# Editing a minibinder against the co-chaperone GroES

A tyrosine on a β-strand, the only one in the site, lies between hydrophobic side chains and a polar, acidic patch on the co-chaperone GroES of Pseudostreptobacillus hongkongensis. The binding outcomes reported here rest on computed structures, and neither structures nor outcomes have been measured.

Target sequence: MMKIRPLGNRILVEIVKFENKTKSGLILFDDNKIAENFAKVLEVSDKVTDISVNEYVIFDIDASMEVRNGDEIKYIVNSEDVYAKVDFKNE

Starting 70-residue minibinder: SKLRQFIDVWVEAMKGIPPMSPSNSRQTYHLAEAAKEKGLKDQLRALVDVGMDKIKDPEIRQKILDVYNN

Predicted complex (target, then binder):
């Protein structure tokens, strides 16, 4: 399977899918809607130091590059088009 | 609770950027629906405020107002 390594100020992300009632825990919506602009970071360029693999980000999907890796769709995103990191806290 | 936290981050992120893209506009509307359904009144109002300030598409702005008013 092809491995994608982003270059420059870029990261590779995958949209977070939410299942209603999943035990693994990022349920944002009751009806299994996909949050189009919310993603998990899969890879980061060597030049990107403020975003890490496995973090969650809000990004501008309209500014991203869609890439296919087998049956999966991922996005290459310039770090400048990442709006925020999201860190969920226990309440 | 995770929805509340996500909406709070979303609203702050959208305040700091140029007018919303089409995808961000649709996402703001979907968050408004979710906030309404969950009774997150402060978050719903914040989504309305940022939506009216940043969303260019008048149809999406009206959909958000309809959520708020209904």
């Amino acid at each position: 399977m092809m491995k994608i390594r982003p270059l420059g100020n870029r990261i590779l992300v995958e949209i977070v899918k939410f299942e209603n009632k999943t035990k693994s825990g990022l349920i944002l919506f009751d009806d299994n809607k996909i949050a189009e602009n919310f993603a998990k970071v899969l890879e980061v360029s060597d030049k990107v130091t403020d975003i890490s693999v496995n973090e969650y980000v809000i990004f501008d999907i309209d500014a991203s590059m869609e890439v296919r890796n087998g049956d999966e769709i991922k996005y290459i995103v310039n770090s400048e088009d990442v709006y925020a990191k999201v860190d969920f806290k226990n309440e | 609770s995770k929805l509340r936290q996500f909406i709070d981050v979303w609203v702050e992120a959208m305040k700091g950027i140029p007018p919303m893209s089409p995808s961000n506009s649709r996402q703001t509307y979907h968050l408004a629906e979710a906030a309404k359904e969950k009774g997150l009144k402060d978050q719903l109002r914040a989504l309305v405020d940022v939506g009216m300030d940043k969303i260019k598409d008048p149809e999406i702005r009206q959909k958000i107002l309809d959520v708020y008013n209904n």

Edits are made to the binder, and each trial is compared with the incumbent, the best design so far.

## Trial 1: W10Y+R26H

Should W10Y+R26H be adopted, the target is predicted to be held about as tightly. In helix 1, the smaller Y10 keeps target I58 but loses target N37. In helix 2, H26 gives up the salt bridge to target E36, which appears dispensable. The starting design remains the incumbent.

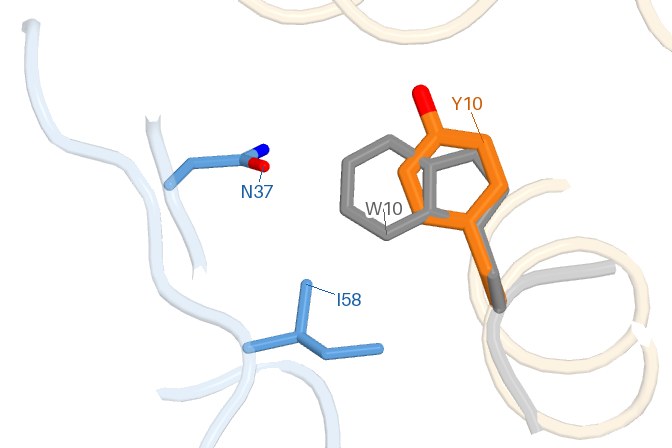
W10Y near target N37 and I58, with the old side chain gray, the new one orange and target residues blue. Throughout, dashed lines are the polar contacts of just the one model drawn; the text goes by what most predictions agree on, which may be fewer bonds.

## Trial 2: F6V+S23N+E33F

The modelled interaction between the target and the F6V+S23N+E33F variant is essentially unaffected. Binder F6 packs against target L28, F38, I58 and F88, whereas V6 reaches only F38 and F88. N23 still hydrogen-bonds to target D62, and F33 loses a salt bridge to target K33. The pose shifts and binder V9 gains target I58 and V86, perhaps compensating. The incumbent stays.

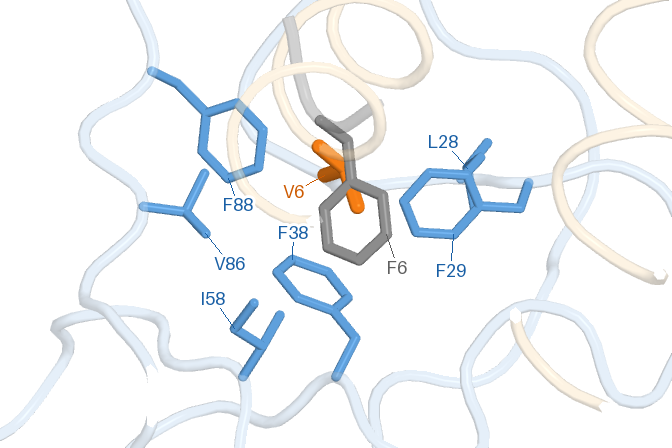
F6V among target L28, F38, I58 and F88.

## Trial 3: A13R+L31V

Per the model, binding after A13R+L31V moves downward, and the edits are dropped. No reliable pose emerges. Binder A13 only grazes target Y83 and A84, where a long, charged arginine may not fit, but shortening L31 could also cost its packing on target F29.

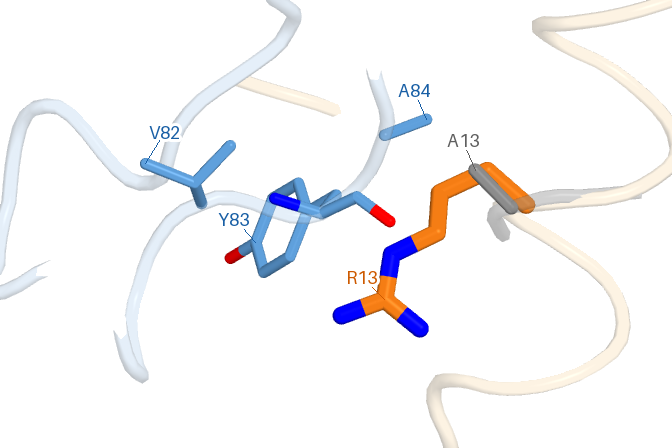
A13R beside target V82, Y83 and A84.

## Trial 4: K2H+A34M

With K2H+A34M, the predicted hold on the target is about the same. Binder H2 retains target F88 but loses the lysine's contacts with G25 and L26, suggesting these matter little. M34 rests on target F29, as alanine did. Neither edit is kept.

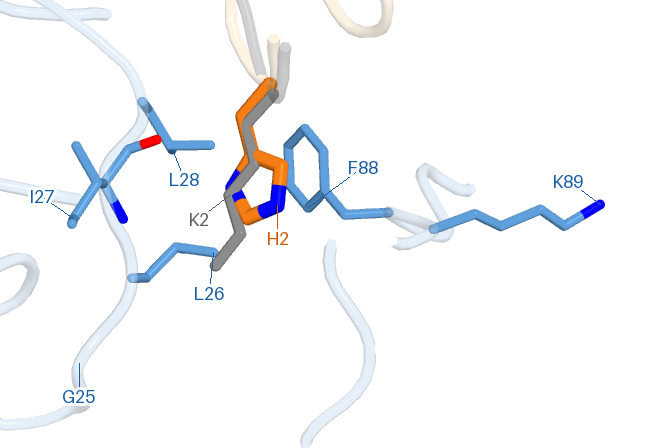
K2H near target G25, L26 and F88.

## Trial 5: S1T+F6H+N24Y

The computed interaction suffers with S1T+F6H+N24Y, and the incumbent stands. The variant cannot be placed with confidence. Histidine brings polarity to the hydrophobic contacts of binder F6, while a bulky tyrosine replaces N24, which hydrogen-bonds to target N37 and Y83. Either seems a likelier cause than the conservative edit at the N-terminus.

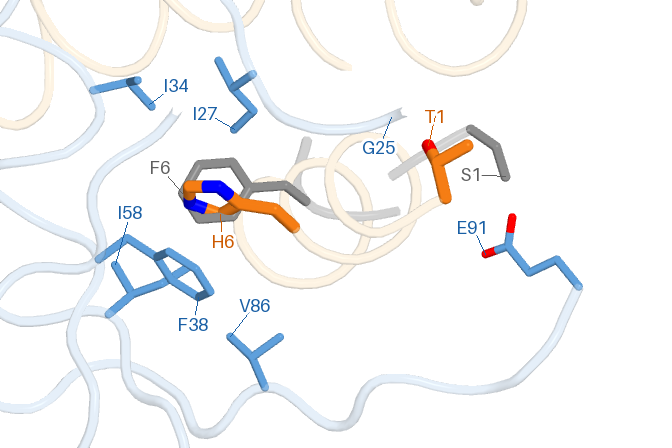
F6H and S1T with target F38, I58, V86 and E91.

## Trial 6: P22K+R26Y

Predicted binding after P22K+R26Y moves neither up nor down appreciably. Neither new helix 2 side chain holds a steady contact. The salt bridge to target E36 disappears again, along with some hydrogen bonds from binder S21 and S23, while binder V9 gains target V86. The edits are not retained.

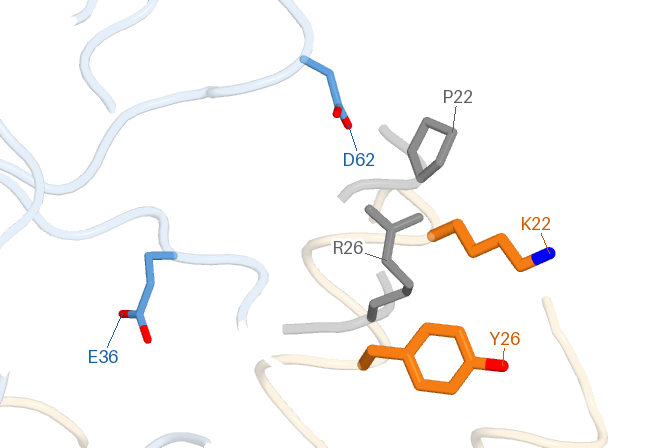
R26Y and P22K near target E36 and D62.

## Trial 7: P22R+S23G+K38I

Should P22R+S23G+K38I be adopted, the target is expected to be held about equally tightly. Binder R22 finds no stable partner, and G23 loses the hydrogen bonds to target N37 and D62. Binder I38 trades a salt bridge with target D30 for packing on L28 and F29, which may offset that loss. The incumbent is unchanged.

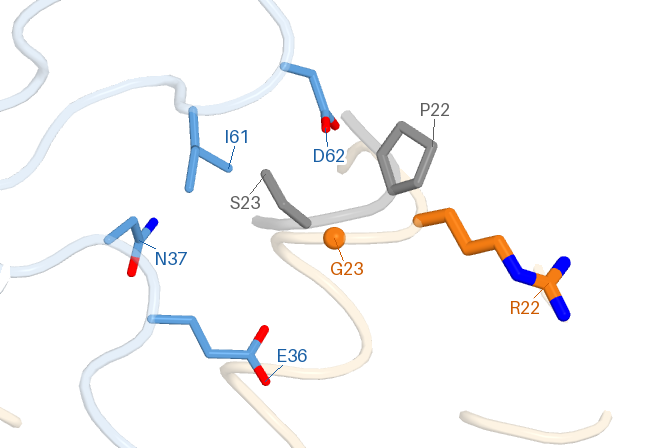
S23G and P22R near target N37, I61 and D62.

## Trial 8: N24L+I55V

The predicted interaction benefits greatly from N24L+I55V, and this variant becomes the incumbent. Binder L24 replaces hydrogen bonds to target N37 and Y83 with packing on N37 and D60. Nearby, binder S21 and S23 gain hydrogen bonds to target D60, and the S23 backbone gains one to N37. Leucine may seat the start of helix 2 so that these hydroxyls meet the carboxylate. Loop position 55 has no steady target contact, making N24L the likelier contributor, though it is not tested alone.

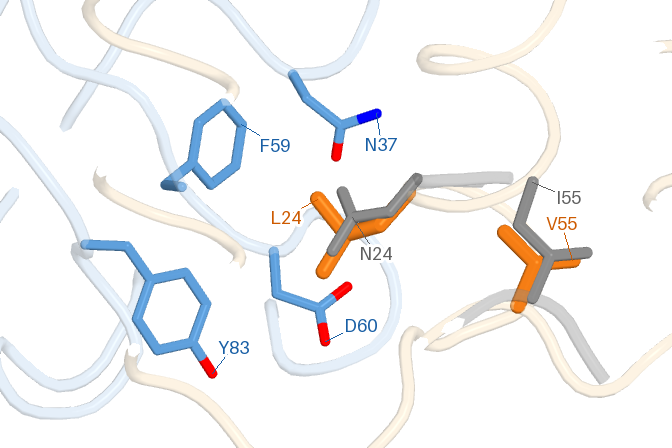
N24L and I55V, with target N37, D60 and Y83.

## Trial 9: S21G+L24I+L31E

Modelled binding falls sharply after S21G+L24I+L31E, and the edits are discarded. There is no dependable pose to inspect. Glycine removes the loop hydroxyl that bonds to target D60 and D62, β-branched isoleucine reshapes position 24, and glutamate puts a charge near target F29. Any of them could contribute.

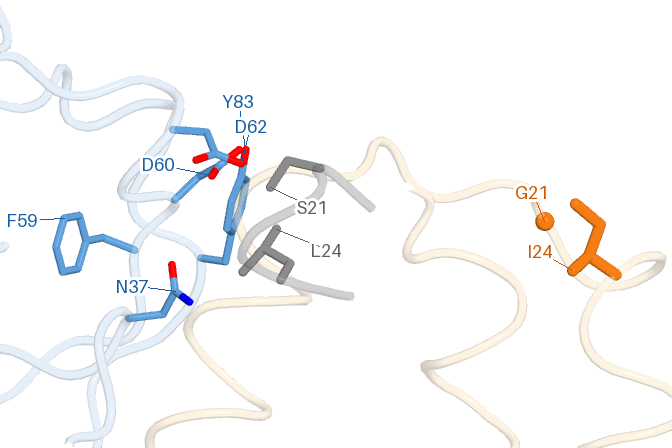
L24I and S21G, laid onto the earlier design's pose, near target N37, D60 and D62.

## Trial 10: E37K+K63M

With E37K+K63M, the target is predicted to be held much as before. Binder K37 removes a like-charge approach to target D30 but forms no lasting contact, so that repulsion is probably minor. Position 63, in helix 4, has no steady target contact either way. The incumbent stays.

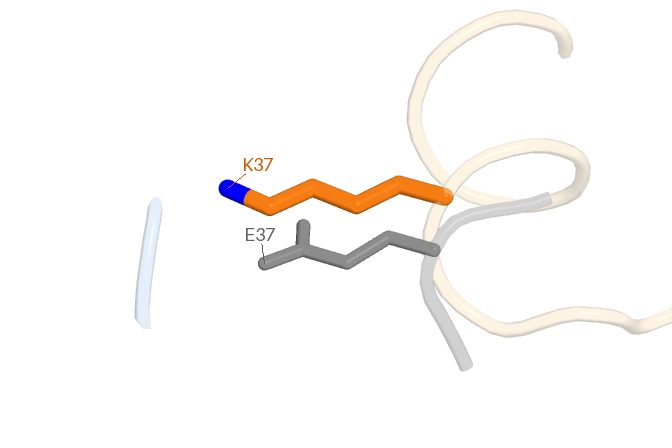
E37K, with no target residue close enough to be drawn.

## Trial 11: K2Y+P19K

The computed interaction is largely unaffected by K2Y+P19K. Binder Y2 keeps target F88 and loses G25, much as histidine did, so an aromatic ring seems to add little here. Loop position 19 engages the target as neither proline nor lysine. The variant is set aside.

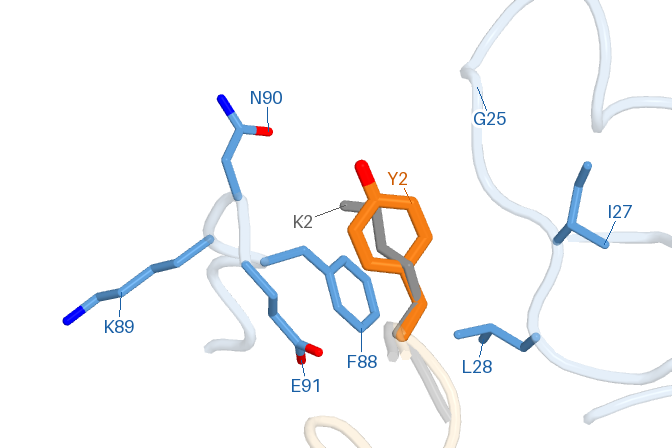
K2Y near target G25, F88 and K89.

## Trial 12: L3V+A13V

Per the model, binding after L3V+A13V moves downward, so the incumbent remains. Binder V3 packs on target L28, and V13 on Y83. Elsewhere, binder Q5 loses target F88, the S23 backbone loses N37, and Q27 loses A35. A branched side chain at 13 may nudge the binder out of position, although L3V cannot be excluded.

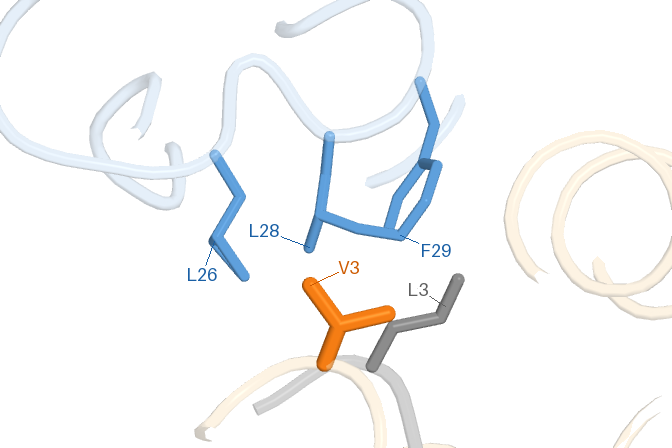
L3V near target L26, L28 and F29.

## Trial 13: Q5M+F6L+P22N

Should Q5M+F6L+P22N be adopted, the target is predicted to be held far more weakly. Binder M5 cannot reproduce the glutamine's hydrogen bonds to target E91 and the K89 backbone, and it leaves F88. L6 keeps target F38, V86 and F88 and gains F29, but loses L28 and I58. N22, like proline, only brushes target D62. The helix 1 losses plausibly dominate, and the variant is dropped.

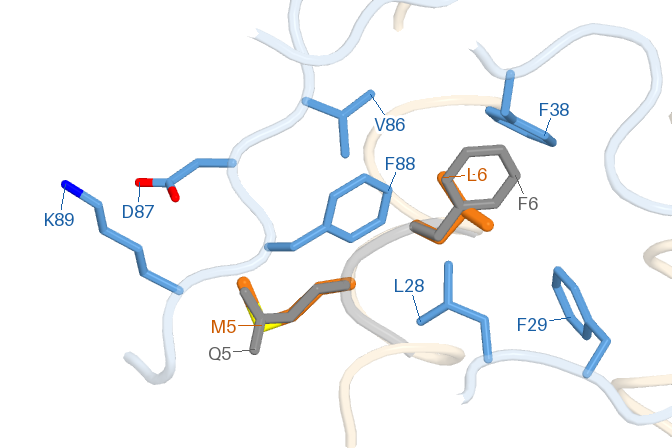
F6L and Q5M near target F38, V86, F88 and K89.

## Trial 14: A13V+S21G

The modelled interaction suffers heavily with A13V+S21G, and neither edit is kept. Binder V13 still touches target Y83, but G21 cannot hydrogen-bond to D60 or D62. Binder S23 and L24 also lose target D60. The drop exceeds that of L3V+A13V, suggesting that S21 helps organize this polar patch.

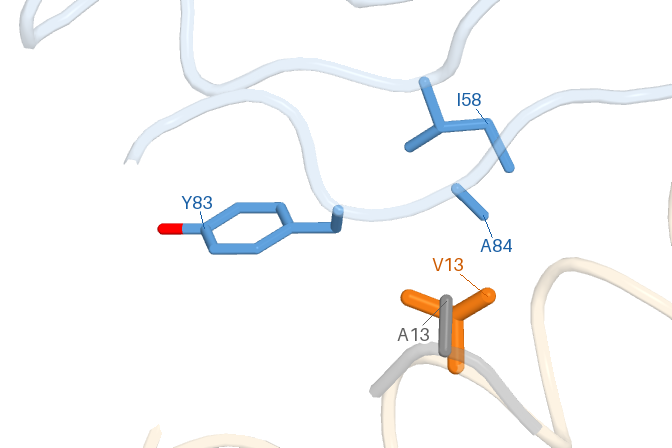
A13V beside target I58, Y83 and A84.

## Trial 15: F6S+L24I

Predicted binding moves steeply downward after F6S+L24I, leaving the incumbent in place. Small, polar S6 retains only target F38 from the hydrophobic cluster that phenylalanine covers. Binder I24 packs on target N37 and Y83 instead of N37 and D60. Both changes could weaken the fit, and their effects cannot be separated.

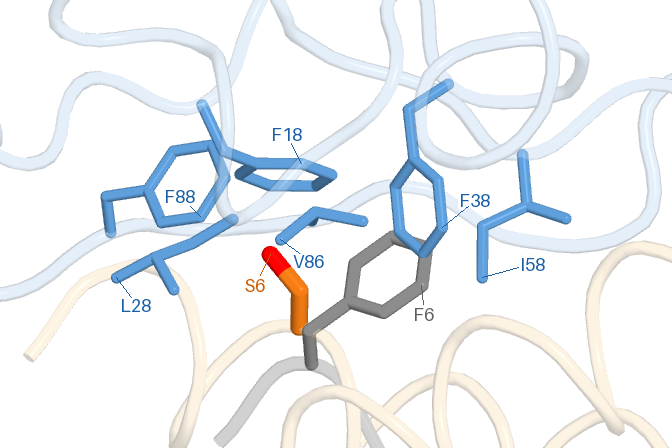
F6S among target L28, F38, I58, V86 and F88.

## Trial 16: V9I+P19K+K63M

With V9I+P19K+K63M, the target is predicted to be held more tightly, and all three edits enter the incumbent. Binder V9 only skims the target, whereas the longer I9 packs on V86, and binder F6 gains target F29. K19 and M63 have no steady target contacts, and each appeared earlier in a neutral trial. Better hydrophobic filling at position 9 is therefore the likely explanation, though it is not isolated.

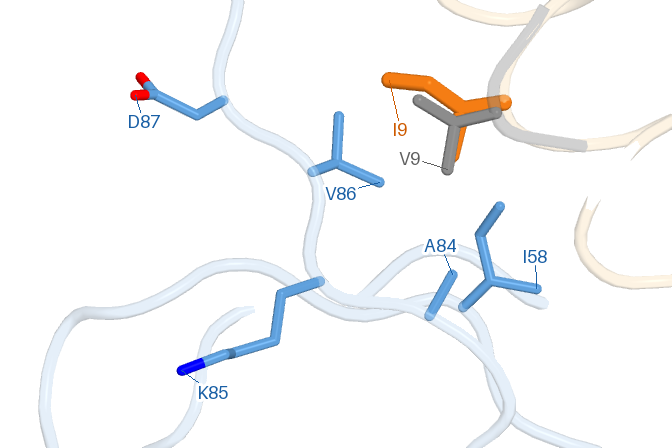
V9I near target I58, K85 and V86.

## Trial 17: Q5R+F6M+A34N

The computed interaction suffers greatly with Q5R+F6M+A34N, and the edits are dropped. Binder R5 bonds to the backbone of target D87 but leaves F88 and K89. Flexible M6 keeps target F29 and F38 while losing I58, V86 and F88. New packing of binder N34 on target F29 apparently does not compensate.

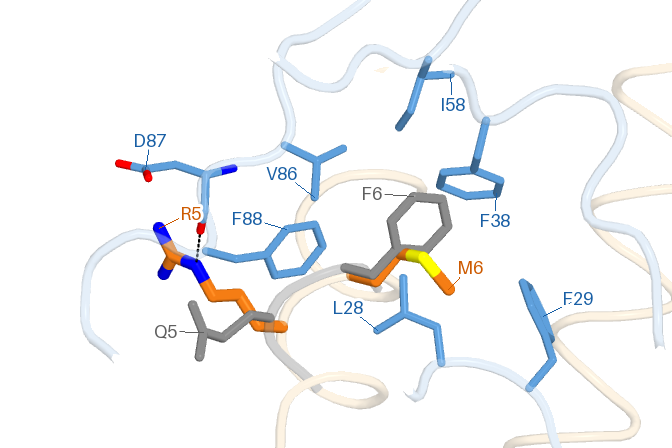
F6M and Q5R near target F38, V86, D87 and F88.

## Final design

The best design comes from trial 16 and carries V9I+P19K+N24L+I55V+K63M. It is predicted to bind far better than the start, with a confidently modelled interface.

Final sequence: SKLRQFIDIWVEAMKGIPKMSPSLSRQTYHLAEAAKEKGLKDQLRALVDVGMDKVKDPEIRQMILDVYNN

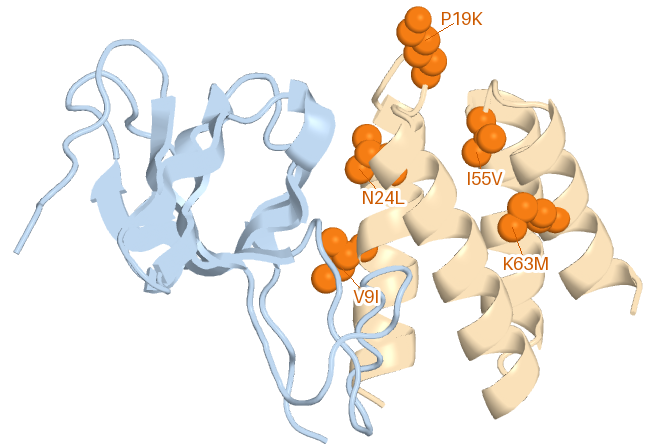
The final complex, with the target pale blue, the binder pale orange and side chains that differ from the start as orange spheres.

## What the predictions favor

Two regions carry the interface. In helix 1, the predictions favor a large hydrophobe, F6, against target F29, F38, I58, V86 and F88, with I9 on V86, W10 on N37 and I58, and Q5 bonding to the K89 backbone. A small A13 suits target Y83. Around the start of helix 2, they favor hydroxyls at binder 21 and 23 for target D60 and D62, and leucine at 24 against N37 and D60.

Variants that replace binder Q5, enlarge A13, remove the S21 hydroxyl or put isoleucine or tyrosine at 24 all fare worse in the model, although always with other edits present. So do those replacing F6, except for valine in a shifted pose. Binder positions 2, 26 and 37 appear tolerant, and the peripheral salt bridges seem to matter less than close packing and the hydrogen bonds to the target's two aspartates.